Side-chain replacements in a minibinder against a pyrophosphokinase

The target was 2-amino-4-hydroxy-6-hydroxymethyldihydropteridine pyrophosphokinase from Pseudomonadota.

Target sequence: MRDPVTAYIGIGANLGDAPAQVRAALQWLDALPQTRCIAASGLWRTAPVDAAGPDYCNAVAALSTRLSAPALLQALQGLEARAGRERPYRNAPRTLDLDLLLYGGARIASPQLTVPHPRMWQRAFVLVPLAQIAPQCVPEGALQALADQAIEPWPLSRA

Starting minibinder sequence: SIEEILFNKTAVLVLFNMFARAAMALDEKEAEKIAKQIKEIIKNSEELKRFLYRAAQYLLKKLKKENEENFKRLAKFAKKYLGIEPE

The predicted pose of the binder on its target:
Amino acid sequence: MRDPVTAYIGIGANLGDAPAQVRAALQWLDALPQTRCIAASGLWRTAPVDAAGPDYCNAVAALSTRLSAPALLQALQGLEARAGRERPYRNAPRTLDLDLLLYGGARIASPQLTVPHPRMWQRAFVLVPLAQIAPQCVPEGALQALADQAIEPWPLSRA
Amino acid sequence: SIEEILFNKTAVLVLFNMFARAAMALDEKEAEKIAKQIKEIIKNSEELKRFLYRAAQYLLKKLKKENEENFKRLAKFAKKYLGIEPE
């Protein structure tokens, strides 16, 4: 039996009802085998990398998991595929992005998986939500270098 | 607490980016509104004031290299509403 590891998952959606997709992903993550969601950030609105796409809804989740890092990655890929099937509409294929950001203190480098995620330290849509739930994971000085990236809390829907 | 300080740095960062976008769009009403929110958060924290200053300098330096017009707009608004000038 494996001891649990704390893993951090980046969550993004930008098609359809993006906040609903992110909230569904949080529930799906909590339901993974040998895994429980132990914290989640608020929802954040960010500008797409290209000017043409819709805004993203982003969050970060902390999981307590007994899955290995490769097994967890495979489970995340399964959830992404599930999201695509539940919206088999013509049009944009990927409606959900799930990124393995951190897996305990592990450093992993393979063609399929790099942990810590190689770009997380330059992304406001990762570090801002991560700071909400795991401030100890945010390097000193990292946030001020993100001032050029548009990010704001996702607007509350109706009360 | 450390958690509260980091939460407030996140809020200041978010608001400053919104302020900068308003400045670059010449939306003075929006920029002034956002600046008031920033000032309220930082008013009793030298650490948050220093954080804001460094975030502003980072963006100003980047814009000076990448987009002179937006640099001038942000520099003008940051001076007027936040008391921050480019180094």

All structures were computed, and every verdict on binding came from prediction rather than measurement.

When Asn17Val and Ala55Tyr were introduced into the starting binder, the first baseline, the predicted complex was far weaker. In the binder's first helix, Asn17 had hydrogen-bonded to the backbone of target loop residues Ala147 and Gln149, while Ala55, in its third helix, had rested against target Gln144. The variant could not be placed reliably. A valine side chain cannot form hydrogen bonds and tyrosine may have been too bulky, so either could have been responsible.

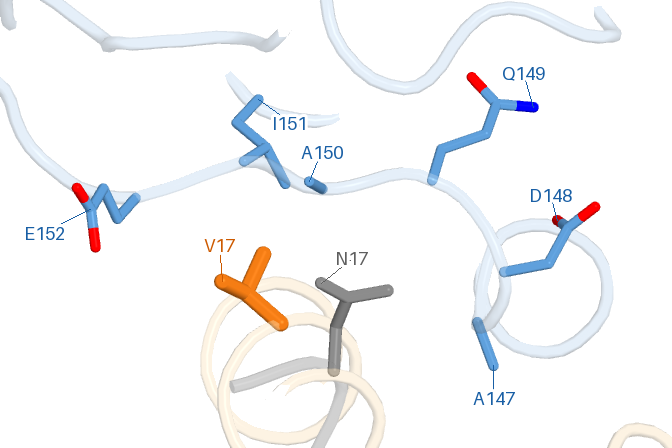
Asn17Val is overlaid on the baseline pose near target Ala147 and Gln149, with the old side chain gray, the new one orange and target residues blue. In every panel, a dashed line is a polar contact in that particular model; the description keeps to bonds found in a majority of the models.

Phe51His with Arg54Tyr was predicted to impair binding severely. Binder Phe51 had lain against target Leu143 and Gln144, and Arg54 had also met Gln144. No dependable model of the new contacts emerged. Polar histidine plausibly made a poor partner for leucine, although its effect could not be separated from that of the tyrosine.

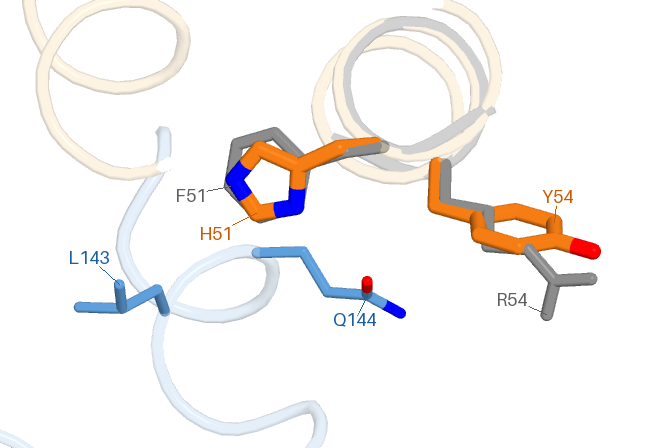
Phe51His and Arg54Tyr are overlaid on the baseline pose beside target Leu143 and Gln144.

The Tyr58Asn variant was predicted to bind much worse. The binder's tyrosine had covered target Ala145 and hydrogen-bonded to its backbone. The variant's placement was uncertain, but the short, polar asparagine presumably could not supply the ring's broad packing surface.

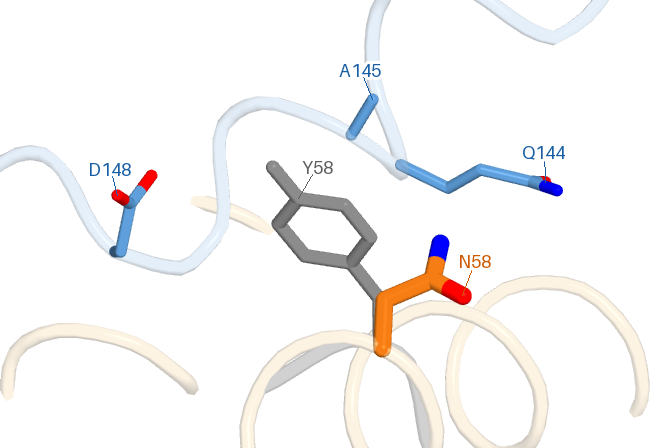
Tyr58Asn is overlaid on the baseline pose near target Gln144, Ala145 and Asp148.

Comparing Val14Trp plus Ala55Leu with the baseline gave a large predicted advantage to the baseline. Binder Val14 had fitted against Trp44 and Ile151 on the target's strands, and Ala55 against target Gln144. Both replacements added bulk where small residues already reached the target. Crowding was therefore a reasonable explanation, though there was no trustworthy structure to confirm it.

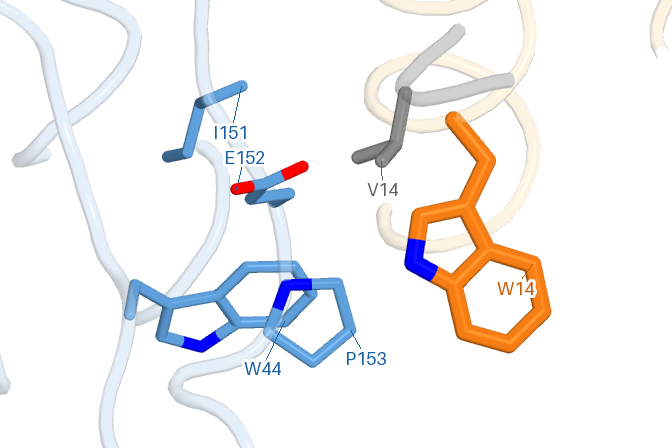
Val14Trp is overlaid on the baseline pose near target Trp44 and Ile151.

Predicted affinity decreased sharply following Arg54Met and Ala55Ser. Both original binder residues had touched target Gln144, and the new contacts could not be established. Methionine removed a positive charge, while serine added polarity and is less favorable in a helix than alanine. Which mattered remained unclear.

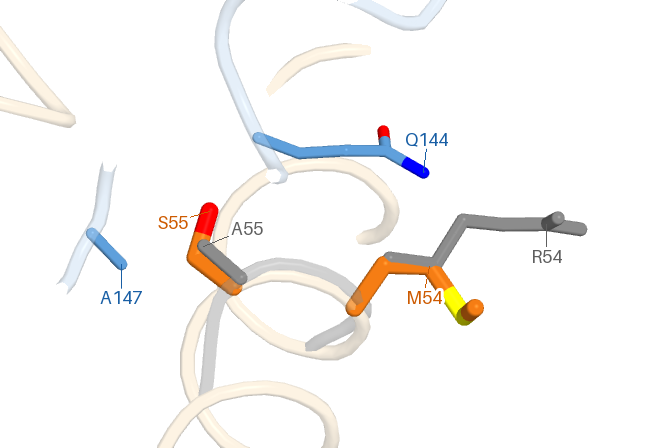
Arg54Met and Ala55Ser are overlaid on the baseline pose beside target Gln144 and Ala147.

With Asn17Gln and Ile42Val in place, predicted binding stayed about level. The longer amide of binder Gln17 hydrogen-bonded to the target backbone at Leu146, Ala147, Gln149 and Ile151. However, binder Leu13, Val14 and Phe16 lost contact with target Leu143, Ile151 and Ala147, respectively, which may have offset the added bonds. Position 42, in the binder's second helix, had no consistent target contact in either form. The starting design remained the baseline.

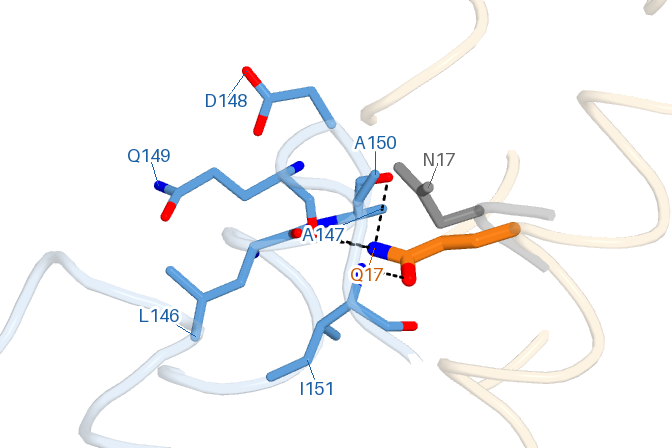
Asn17Gln is shown with the target stretch from Leu146 to Ile151.

When Thr10Ile was introduced, the modelled complex was far tighter. In the binder's first helix, threonine had contacted target Trp44 and Val128, whereas isoleucine met Trp44 and Ala131. These side chains form a largely nonpolar patch, so exchanging a hydroxyl for more hydrocarbon probably improved the fit and avoided the cost of burying a polar group. This design became the baseline.

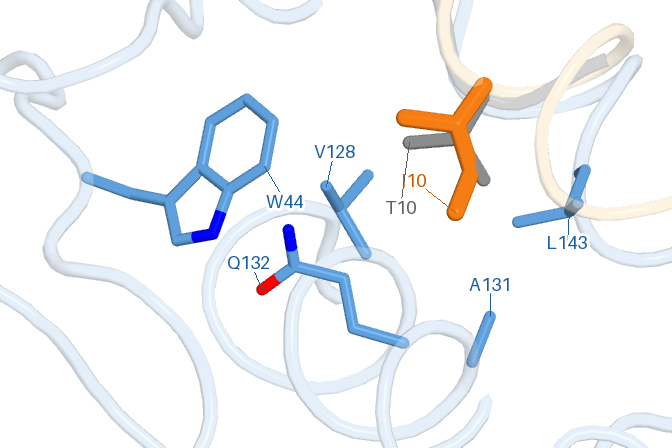
Thr10Ile is shown among target Trp44, Val128 and Ala131.

Leu6Met was predicted to improve binding greatly. Binder Leu6, a helical turn from Ile10, had reached only target Pro135. Methionine kept that contact and added target Ala131 and Leu143, while Ile10 gained target Gln132. The longer, flexible side chain seemed to spread across nonpolar surface that branched leucine could not reach. Met6 was carried forward with Ile10.

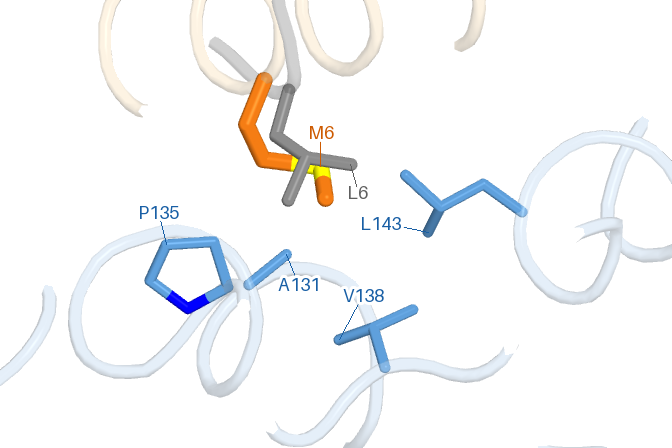
Leu6Met is shown with target Ala131, Pro135 and Leu143.

The variant carrying Phe51Leu and Lys62Arg was expected to bind far worse than this new baseline. Binder Phe51 had covered target Leu143 and Gln144, and Lys62 had formed a salt bridge with target Asp148. Although the replacements preserved nonpolar character and positive charge, no reliable bound arrangement was found. Shape may thus have mattered at one or both sites.

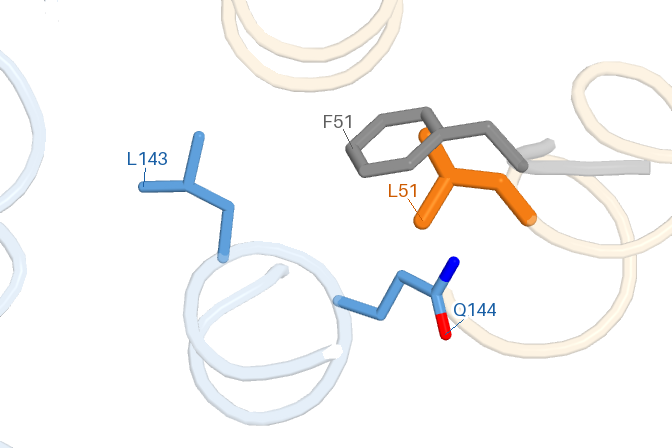
Phe51Leu is shown beside target Leu143 and Gln144.

Setting Phe7Asn plus Arg54Gly against the baseline gave the predicted advantage to the variant. Binder Phe7 had made no lasting target contact, and Asn7 only grazed target Gln132. Gly54 retained just a trace of arginine's contact with target Gln144, but binder Phe51 gained a backbone hydrogen bond to that glutamine. Removing the long side chain may have let the helix settle, or losing an exposed phenylalanine may have helped. Neither replacement was tested alone, and both entered the baseline.

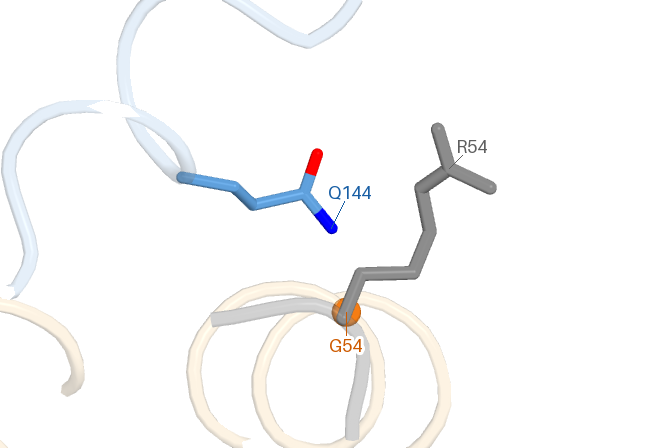
Arg54Gly is shown beside target Gln144.

Computed affinity dropped steeply following Phe51Val and Tyr58Asp. These removed the binder's rings from target Leu143, Gln144 and Ala145, and the resulting complex was too uncertain to interpret. Lost packing was a likely cause, and the new aspartate might also have been repelled by nearby target Asp148.

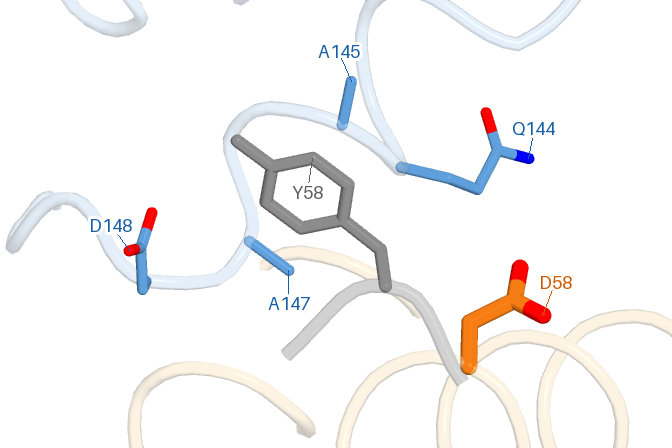
Tyr58Asp is shown near target Ala145 and Asp148.

With Phe51His and Tyr58Leu in place, predicted binding fell a long way. Binder His51 kept the contact and backbone hydrogen bond with target Gln144 but lost Leu143. Leu58 touched target Gln144 and Ala145 without tyrosine's hydrogen bond. In the binder's first helix, Met6 and Leu13 also parted from target Leu143 and Leu146, respectively, suggesting that the pair loosened nonpolar packing beyond its own helix.

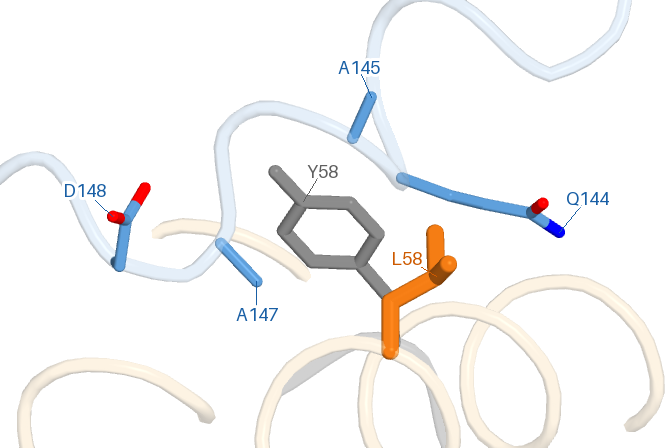
Tyr58Leu is shown near target Gln144 and Ala145.

When Ile10Leu was introduced, the predicted complex was about as tight as before. Leucine gave up target Trp44, kept Ala131 and Gln132, and picked up Val128 and Leu143. Binder Asn17 also regained its bond to the backbone of target Gln149. The patch apparently accepted either branched hydrocarbon, and the baseline kept Ile10.

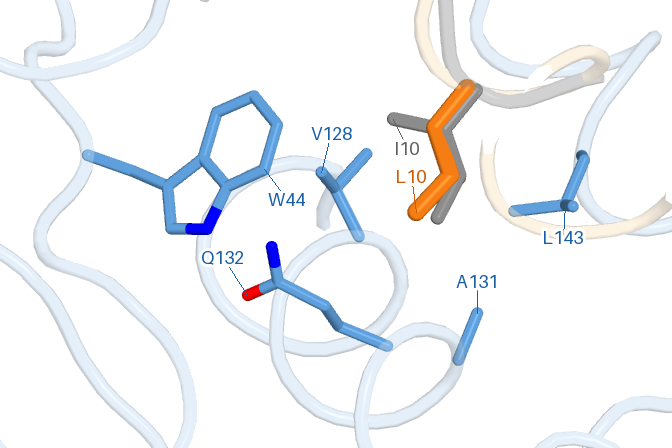
Ile10Leu is shown among target Trp44, Val128, Ala131, Gln132 and Leu143.

Asn8Lys made little difference to predicted binding. Neither residue at binder position 8 engaged the target steadily, which may explain why the added charge was tolerated. The bond from binder Asn17 to target Gln149 appeared here too, again without evident benefit. The replacement was not kept.

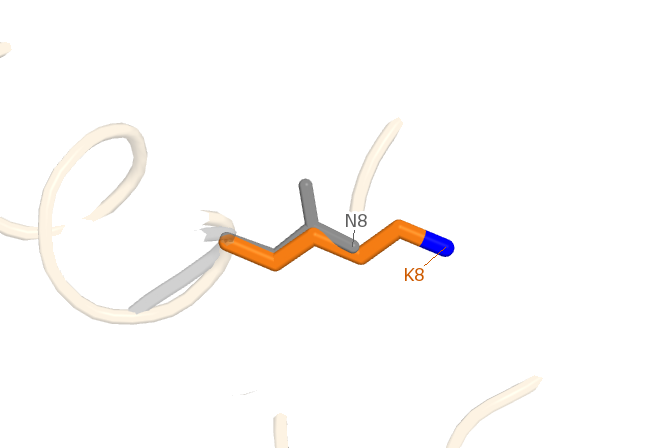
Asn8Lys is shown with no target residue near enough to draw.

The variant with Ile10Met and Val14Ile was predicted to bind worse. Binder position 10 exchanged target Trp44 for Val128 while keeping Ala131 and Gln132, and position 14 exchanged target Glu152 for Trp44 while keeping Ile151. These trades did not clearly explain the decline, and the baseline stood.

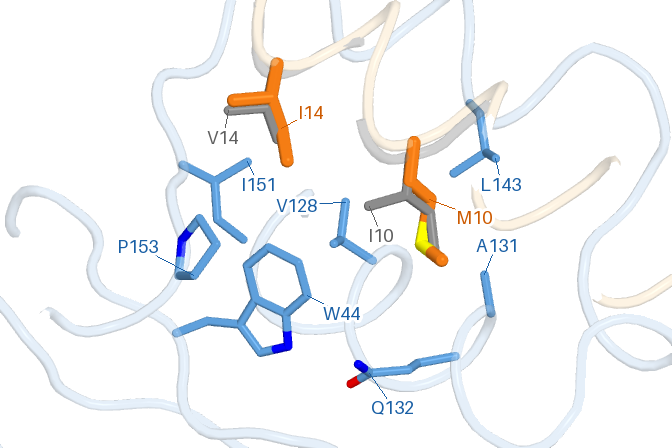
Ile10Met and Val14Ile are shown with target Trp44, Val128, Ala131 and Ile151.

Tyr58Phe against the baseline was roughly a tie in predicted binding. Phenylalanine lost the hydrogen bond to target Ala145 but still lay against that residue and also reached Asp148, while binder Val14 regained target Trp44. Read alongside Tyr58Asn, this suggested that the ring mattered more than its hydroxyl. Tyr58 was retained.

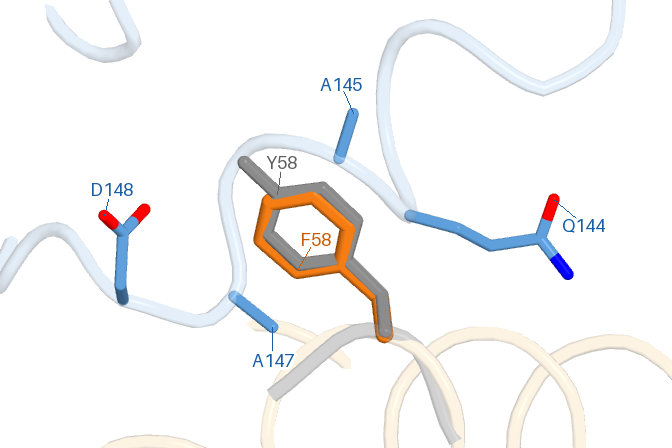
Tyr58Phe is shown near target Ala145 and Asp148.

The best design overall carried Leu6Met, Phe7Asn, Thr10Ile and Arg54Gly, and was predicted to bind far better than the start, with a confidently modelled interface.

Its sequence: SIEEIMNNKIAVLVLFNMFARAAMALDEKEAEKIAKQIKEIIKNSEELKRFLYGAAQYLLKKLKKENEENFKRLAKFAKKYLGIEPE

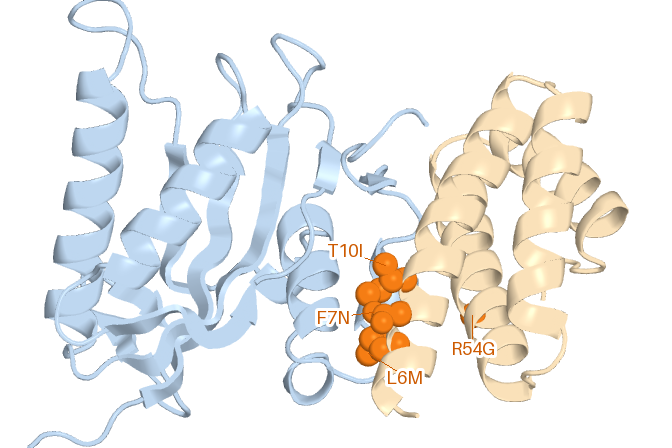
The whole final complex is shown with the target pale blue, the binder pale orange and the side chains that differ from the start as orange spheres.

The predictions favored a nonpolar face on the binder's first helix: methionine at position 6 to span target Ala131, Pro135 and Leu143, and isoleucine or leucine, rather than threonine, at 10. Binder Leu13 and Val14 continued that face, and an amide at 17 suited the backbone of the target's loop. On the binder's third helix, they favored phenylalanine at 51 against target Leu143 and Gln144, and an aromatic ring at 58 over target Ala145. Small Ala55 sat between them, glycine was accommodated at 54, and Leu59 and Lys62 met target Asp148.

The clearest thing to avoid was a short polar residue in place of the ring at binder position 58. Designs that replaced Phe51 or Lys62, enlarged Val14 or Ala55, or removed the amide at 17 were also predicted to bind worse, although each of those warnings rested on paired replacements.